# Side-chain chemistry at the interface between a minibinder and a HigB toxin

The site considered here, on a HigB family toxin of a type II toxin-antitoxin system, poses a problem of mixed chemistry. Its largely helical surface sets alanine, glycine, leucine and isoleucine among lysines, glutamines and other polar residues. A binder must cover the nonpolar parts while leaving each charged group a partner or access to water.

Target sequence: MRLIGAQKLIKFAAEHADAGKQLSAWQKTVKAVDWNTSADVLNTFRNAKIIKGHRARFKIVGNKYRLIVEIDYEAKVVEVRFVGPHSEYDAIDATTV

Starting minibinder, 63 residues: QSAEERVEYLLSSGKLAERKKKQSEEILREAKENGVDSEEDLGILYEMFGMMIKQAMEEEAQQ

Folding the sequences together gives this model.
Amino acid sequence: MRLIGAQKLIKFAAEHADAGKQLSAWQKTVKAVDWNTSADVLNTFRNAKIIKGHRARFKIVGNKYRLIVEIDYEAKVVEVRFVGPHSEYDAIDATTV
Amino acid sequence: QSAEERVEYLLSSGKLAERKKKQSEEILREAKENGVDSEEDLGILYEMFGMMIKQAMEEEAQQ
């Protein structure tokens, strides 16, 4: 997939050292996959959650951090919409961020 | 070569690289201020930058 908004991941890793390895691995995996459906997302990341509006949420460092993306399956694009602590995730609307 | 050397090589190659260079320098300064400055931590940041910059350069070359 083509990844948009990777600077959000890098900035978060620069603020939270414990997220760096998993964010880098997530970035590498997404750039190597070819997703056609939400089932493909779950096959790649079994603990991911599919969200309304062609979105997915991922867990980073267990329950500490959340990552939200928007996915265009036809264009093969993944866009980073949010990365942050679980508490900030609880305060945002995952369908509109 | 280290991830840092690969990123610097890629950044030397074009006009898109200058904007990405400024962005990486700011994030790396911020990482040091946050205590994210071990060799391993910086290596991870440079790897992440390298993947982003390589994609941007490949997309530009297809135009």

None of these binders has been made or assayed, so all structures and binding effects are predictions. Each step edits the working design, meaning the best binder so far, and edits are carried forward only where stated. Residues belong to the binder unless identified as the target's.

## 1. Val36→Arg, Ile44→Leu, Phe49→Asp

Val36, in the loop between helices 2 and 3, rests on target Ala14 and Ala17. In helix 3, Ile44 covers target Gly20 and Lys21, and Phe49 meets target Ile10. Predicted affinity falls sharply, and the complex cannot be modelled reliably. Placing charges at two nonpolar contacts is a likely cause, although the edits cannot be separated.

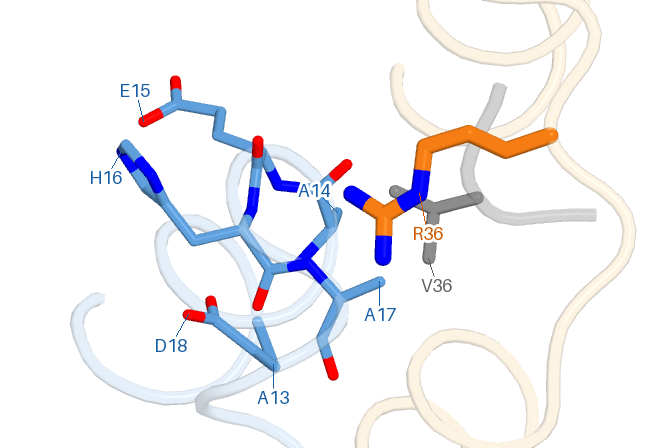
Val36→Arg overlaid on the working design's pose near target Ala14 and Ala17, with the old side chain gray, the new one orange and target residues blue. The close-ups each come from a single predicted structure, whose polar contacts are dashed; the discussion ignores those that don't recur across predictions.

## 2. Ser24→Pro

Ser24 lies in helix 2 and has no lasting contact with the target. The predicted effect is strongly negative, with no dependable binding geometry. Proline lacks the amide hydrogen needed for helical hydrogen bonding, so it probably distorts the helix that presents Ile27 and Ala31.

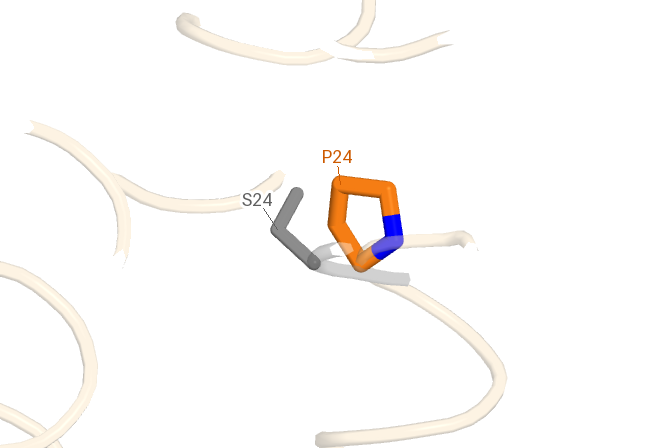
Ser24→Pro in the binder, with no target residue near enough to be drawn.

## 3. Gln23→Tyr, Ile44→Met, Leu45→Lys

Gln23 in helix 2 grazes target Gln7. Ile44 covers target Gly20 and Lys21, while its neighbor Leu45 lies against target Ala13 and Ala14. Predicted affinity falls steeply, and the binder's placement becomes uncertain. Lys45 is a plausible culprit, since alanines offer nothing to compensate its charge, but the other edits may contribute.

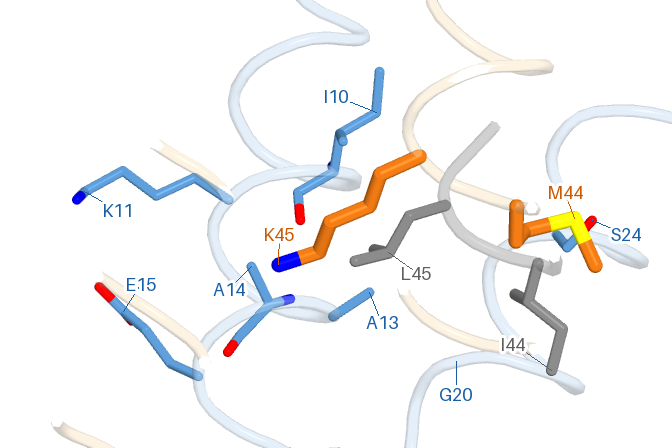
Ile44→Met and Leu45→Lys overlaid on the working design's pose near target Ala13, Ala14 and Gly20.

## 4. Glu47→Asp, Phe49→Ser, Met52→Leu

In helix 3, Glu47 hydrogen-bonds to target Ser24 and forms a salt bridge with target Lys28. Phe49 meets target Ile10, and Met52 spans target Ala6, Gln7 and Ile10. Together the edits have a negative predicted effect.

Asp47 holds no stable contact, Ser49 only brushes target Ile10, and Leu52 retains Ile10 alone. Asn34 and Val36 also lose contacts with target Ala14. All three replacements are shorter, which suggests inadequate reach.

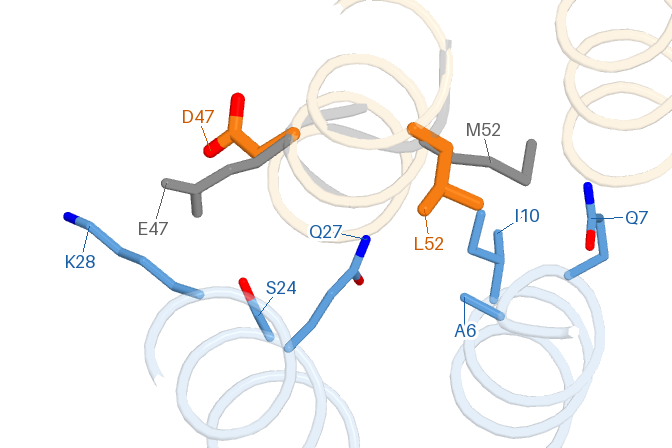
Met52→Leu and Glu47→Asp with target Ala6, Ile10, Ser24 and Lys28.

## 5. Gln23→Phe

Gln23 makes only marginal contact with target Gln7. With phenylalanine in its place, predicted affinity is essentially unchanged. The ring lies against target Gln7 and Ile10, while Asn34 loses its hydrogen bond to the backbone of target Ala14. The added packing may be too peripheral to matter.

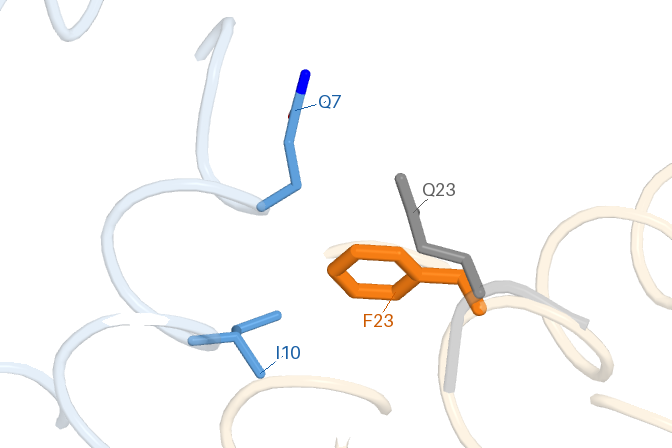
Gln23→Phe beside target Gln7 and Ile10.

## 6. Glu30→Ile, Glu40→Tyr, Met51→Tyr

Glu30 in helix 2 pairs with target Lys11 but sits near the like charge of target Glu15. In helix 3, Glu40 pairs with target Lys21, and Met51 lies along target Gln27, Lys28 and Lys31. A large fall in predicted affinity follows.

Ile30 contacts target Lys11 and Glu15, Tyr40 scarcely meets target Lys21, and Tyr51 has a backbone hydrogen bond with target Lys31 in place of the former packing. Asn34, Met48 and Gln55 also lose contacts. The lost salt bridges and a poorly fitting ring at position 51 could each contribute.

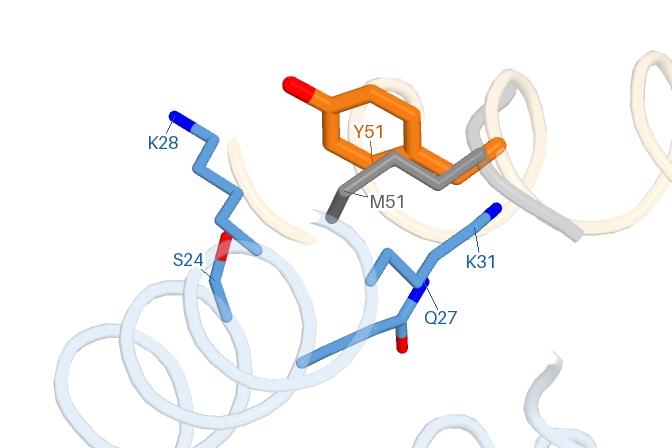
Met51→Tyr with target Gln27, Lys28 and Lys31.

## 7. Glu30→Ile, Leu45→Ile, Met52→Glu

Glu30 sits by target Lys11 and Glu15, Leu45 covers target Ala13 and Ala14, and Met52 touches target Ala6, Gln7 and Ile10. Predicted affinity rises, and all three edits enter the working design.

Ile30 rests on target Lys11 and Ala14, and Ile45 keeps the Ala14 contact. Glu52 still touches target Ala6, adding a hydrogen bond to target Gln27 and a salt bridge to target Lys31. These polar partners, together with relief of repulsion from target Glu15, may outweigh the loss of Asn34's hydrogen bond and of Gln55's packing against target Arg2. No single edit can be credited, and Ile30 also appears in the unfavorable step 6.

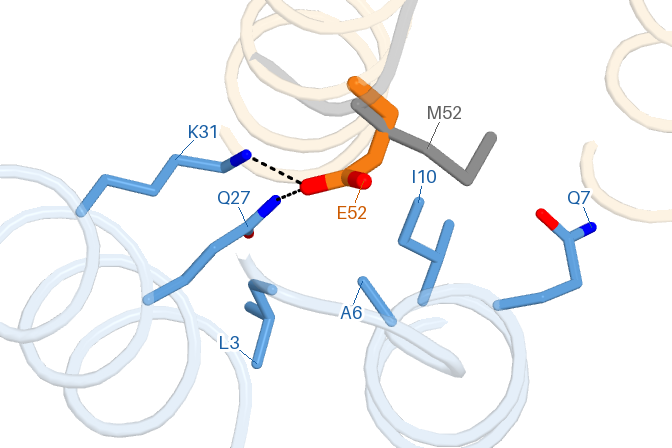
Met52→Glu with target Ala6, Gln27 and Lys31.

## 8. Glu47→His

Glu47 now contributes just its hydrogen bond to target Ser24. The predicted effect of histidine is neutral. His47 only skims target Ser24 and Lys28, suggesting that this hydrogen bond is dispensable.

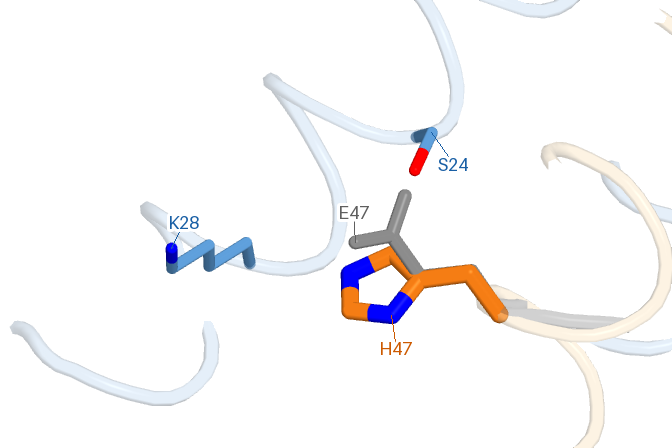
Glu47→His near target Ser24 and Lys28.

## 9. Gln23→Phe

Gln23 still grazes target Gln7 in the updated working design. Predicted affinity holds about level with this edit. Phe23 again reaches target Gln7 and Ile10, this time with no loss elsewhere, so the extra packing appears to be worth little.

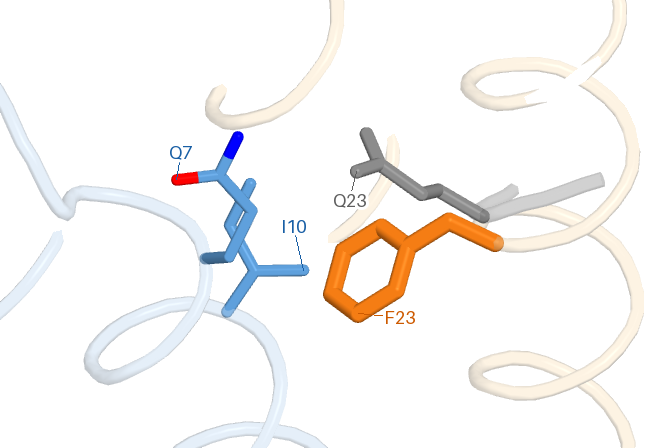
Gln23→Phe with target Gln7 and Ile10.

## 10. Gln23→Asn

This edit shortens the side chain that brushes target Gln7 by one methylene. Predicted affinity falls sharply. Asn23 makes the same faint contact, and Glu47 even regains its salt bridge to target Lys28, so the contacts do not explain the result. Asparagine's low helix propensity is one possible cause.

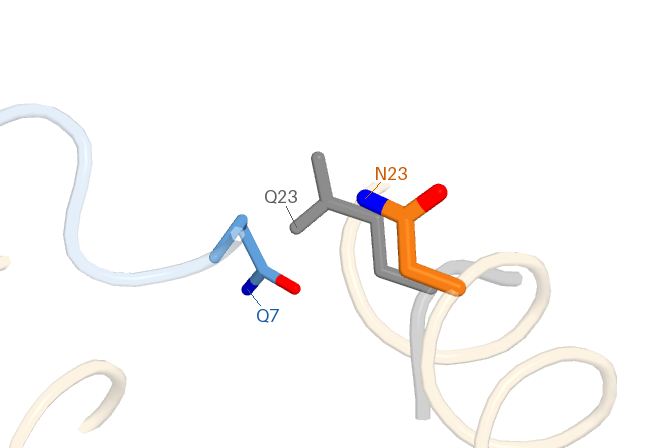
Gln23→Asn beside target Gln7.

## 11. Asn34→Glu

Asn34, near the end of helix 2, lies against target Glu15. The edit has a large negative predicted effect, and no credible bound arrangement emerges. Repulsion between the new carboxylate and target Glu15 is the likely reason.

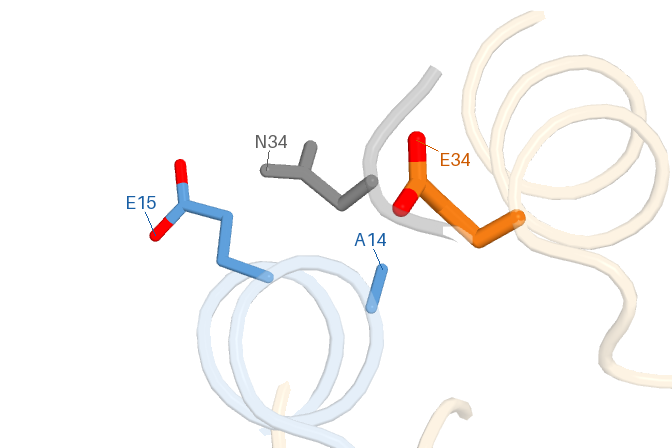
Asn34→Glu overlaid on the working design's pose near target Ala14 and Glu15.

## 12. Phe49→Ile

Phe49 sets its ring against target Ile10. The predicted effect is positive, and Ile49 joins the working design. It touches the same target residue, so contacts alone do not account for the gain. A compact aliphatic side chain may fit better than the ring while keeping the patch nonpolar.

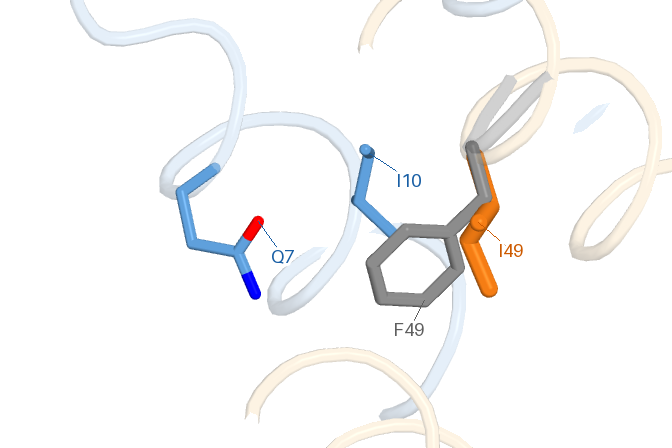
Phe49→Ile with target Gln7 and Ile10.

## 13. Leu11→Ala, Val36→Ala, Glu47→Ser

Leu11 in helix 1 has no persistent target contact. Val36 covers target Ala14 and Ala17, and Glu47 hydrogen-bonds to target Ser24. Predicted affinity falls when all three are shortened.

Ala11 stays off the interface, Ala36 keeps only target Ala17, and Ser47 hardly reaches target Ser24. Ile45 also loses a contact that it makes with target Ala13 in the working design. Thinner coverage of the alanines, or looser packing within the binder, may be responsible.

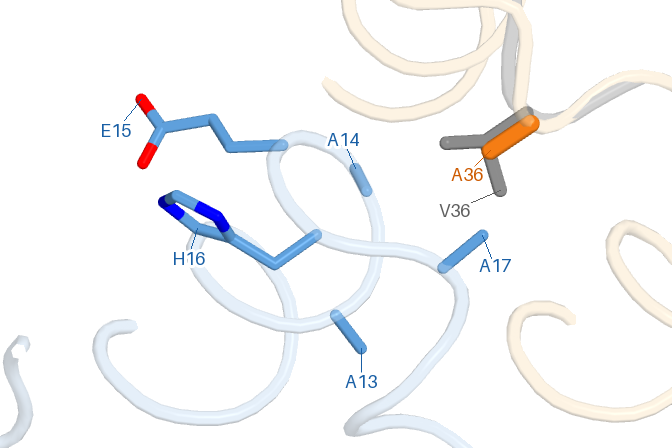
Val36→Ala near target Ala13, Ala14 and Ala17.

## 14. Val36→Leu, Asp41→Ile, Glu52→Gln

Val36 rests on target Ala14 and Ala17, and Asp41 in helix 3 brushes the latter. Glu52 engages target Ala6, Gln27 and Lys31. The predicted effect is severely negative, leaving no trustworthy model of the complex. Glutamine cannot form the salt bridge to target Lys31, and leucine may crowd the loop, but neither effect is isolated from that of Ile41.

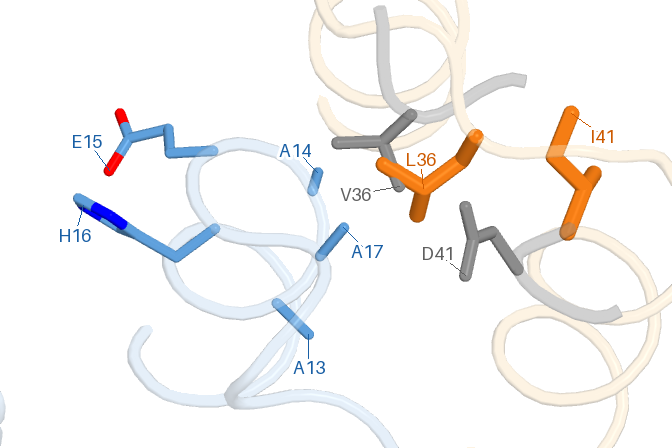
Val36→Leu and Asp41→Ile overlaid on the working design's pose near target Ala14 and Ala17.

## 15. Tyr9→Glu

Tyr9 in helix 1 makes no sustained contact with the target. Predicted affinity stays about the same. Glu9 is likewise off the interface, which probably explains why the new charge is tolerated.

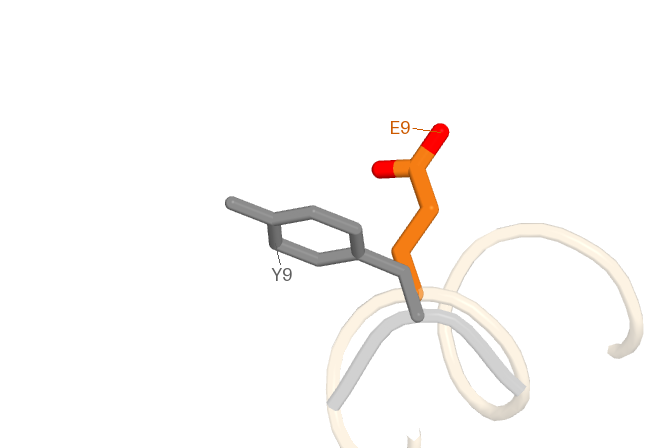
Tyr9→Glu, with no target residue close enough to be shown.

## 16. Glu8→Ala, Lys21→Arg, Met51→Leu

The binder's Glu8 in helix 1 and Lys21 in helix 2 have no regular target partners, whereas Met51 lies along target Gln27, Lys28 and Lys31. The combined predicted effect is neutral.

Ala8 and Arg21 remain unengaged, and Leu51 preserves the methionine's contacts. Glu47 trades its hydrogen bond to target Ser24 for a salt bridge to target Lys28. Leucine seems an adequate nonpolar substitute at position 51.

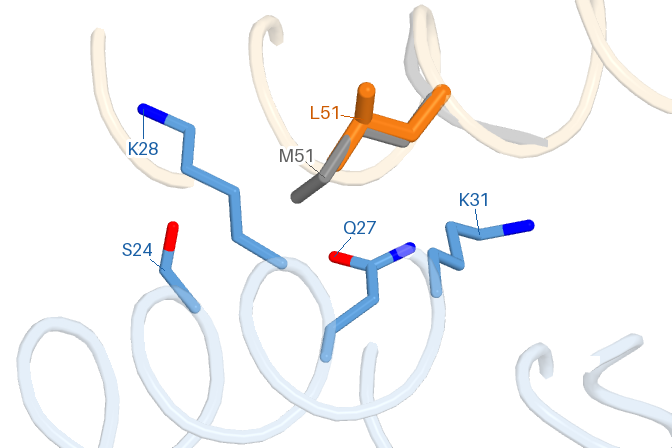
Met51→Leu with target Gln27, Lys28 and Lys31.

## 17. Gln23→Phe

With Ile49 now present, Gln23 remains in light contact with target Gln7. The edit leaves predicted affinity much as it is. Phe23 covers target Gln7 and Ile10, while Glu40 loses its salt bridge to target Lys21. A neutral result in three backgrounds suggests that the ring offers no net benefit.

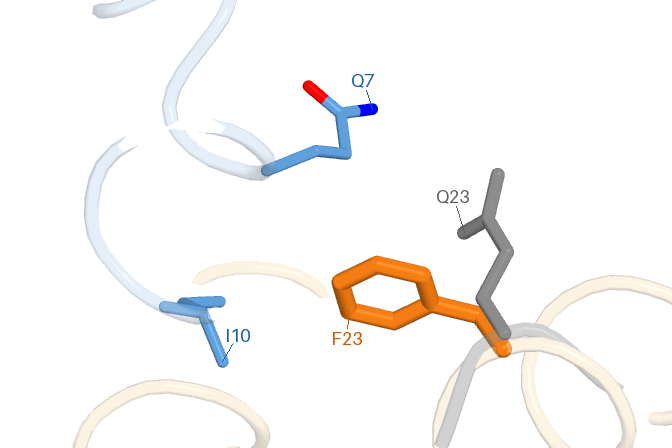
Gln23→Phe next to target Gln7 and Ile10.

## 18. Ile30→Leu, Val36→Met, Glu40→Asp

Ile30 touches target Lys11 and Ala14, and Val36 covers target Ala14 and Ala17. Glu40 lies along target Lys21 and pairs with its charge. Predicted affinity falls by a wide margin.

Leu30 adds a contact with target Glu15 and Met36 with target His16, but Asp40 loses hold of target Lys21. Asn34 exchanges packing against target Glu15 for a hydrogen bond to the backbone of target Ala14. Since step 17 loses the same salt bridge without net cost, altered packing probably contributes here.

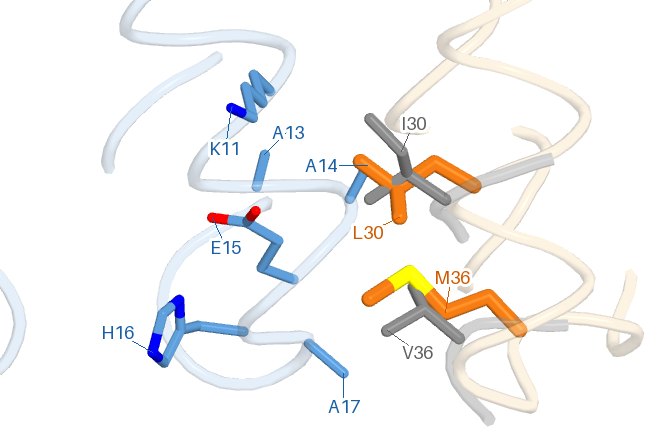
Val36→Met and Ile30→Leu with target Lys11, Ala14, Glu15, His16 and Ala17.

## 19. Ile30→Glu, Ile49→Trp, Met51→Gln

Ile30 rests on target Lys11 and Ala14, Ile49 on target Ile10, and Met51 on target Gln27, Lys28 and Lys31. The predicted effect is strongly negative.

Glu30 recovers its salt bridge to target Lys11, along with its proximity to target Glu15. Trp49 and Gln51 keep their predecessors' partners, and Gln51 and Asn34 gain hydrogen bonds to the target backbone. However, Ile27 loses packing against target Lys11, as does Met48 against target Gln27. Renewed repulsion and an oversized ring plausibly outweigh the added bonds, though the edits are not separated.

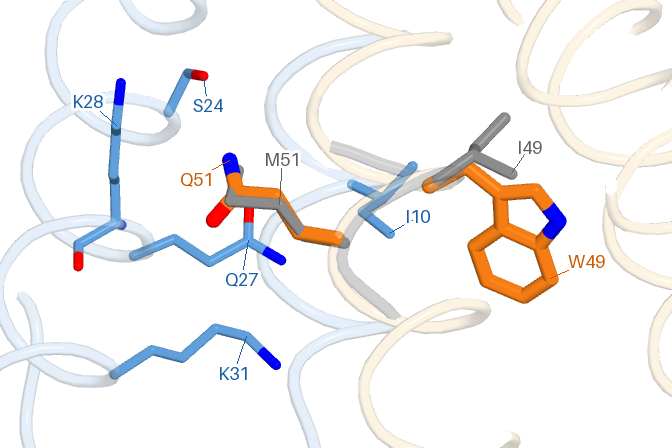
Met51→Gln and Ile49→Trp with target Ile10, Gln27, Lys28 and Lys31.

## The final design and what the target favors

The best design is the one from step 12, carrying Glu30→Ile, Leu45→Ile, Phe49→Ile and Met52→Glu. Its predicted affinity is far above that of the starting binder, and its interface is modelled with confidence.

Final sequence: QSAEERVEYLLSSGKLAERKKKQSEEILRIAKENGVDSEEDLGIIYEMIGMEIKQAMEEEAQQ

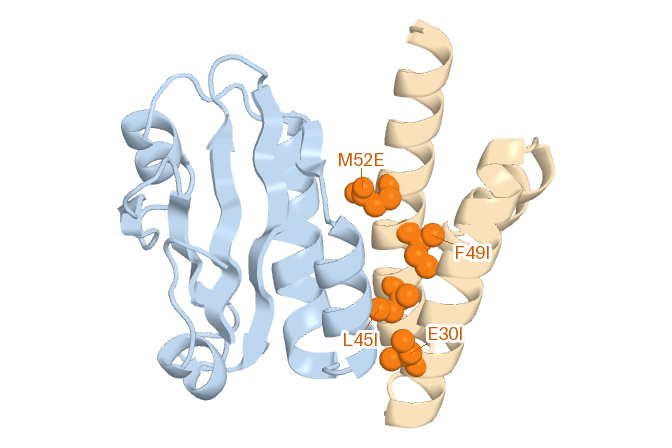
The final complex, with the target pale blue, the binder pale orange and side chains that differ from the start as orange spheres.

The predictions favor an aliphatic center. Ile27, Ile30, Ala31, Val36, Ile45 and Ile49 cover the patch around target Ile10, Ala13, Ala14 and Ala17. Ile44 lies over target Gly20, Met48 reaches from target Leu9 across to Leu23 and Gln27, and methionine or leucine at position 51 lines target Lys28 and Lys31. The clearest evidence on side-chain shape is the preference for isoleucine over phenylalanine at position 49. Valine appears well sized at position 36, although its replacements all come with other edits.

Around this center, the favored design meets target Lys21, Lys31 and Arg2 with Glu40, Glu52 and Glu59, respectively, while Gln55 hydrogen-bonds to target Lys31 and the backbone of target Leu3. Position 34 does better with neutral asparagine than with glutamate, whereas Glu47 appears replaceable.

The predictions argue against acidic side chains near target Glu15, charges against the nonpolar patch, and poor helix formers at positions 23 and 24. They favor compact nonpolar packing on intact helices, bordered by complementary charges, over bulkier side chains that simply add contacts.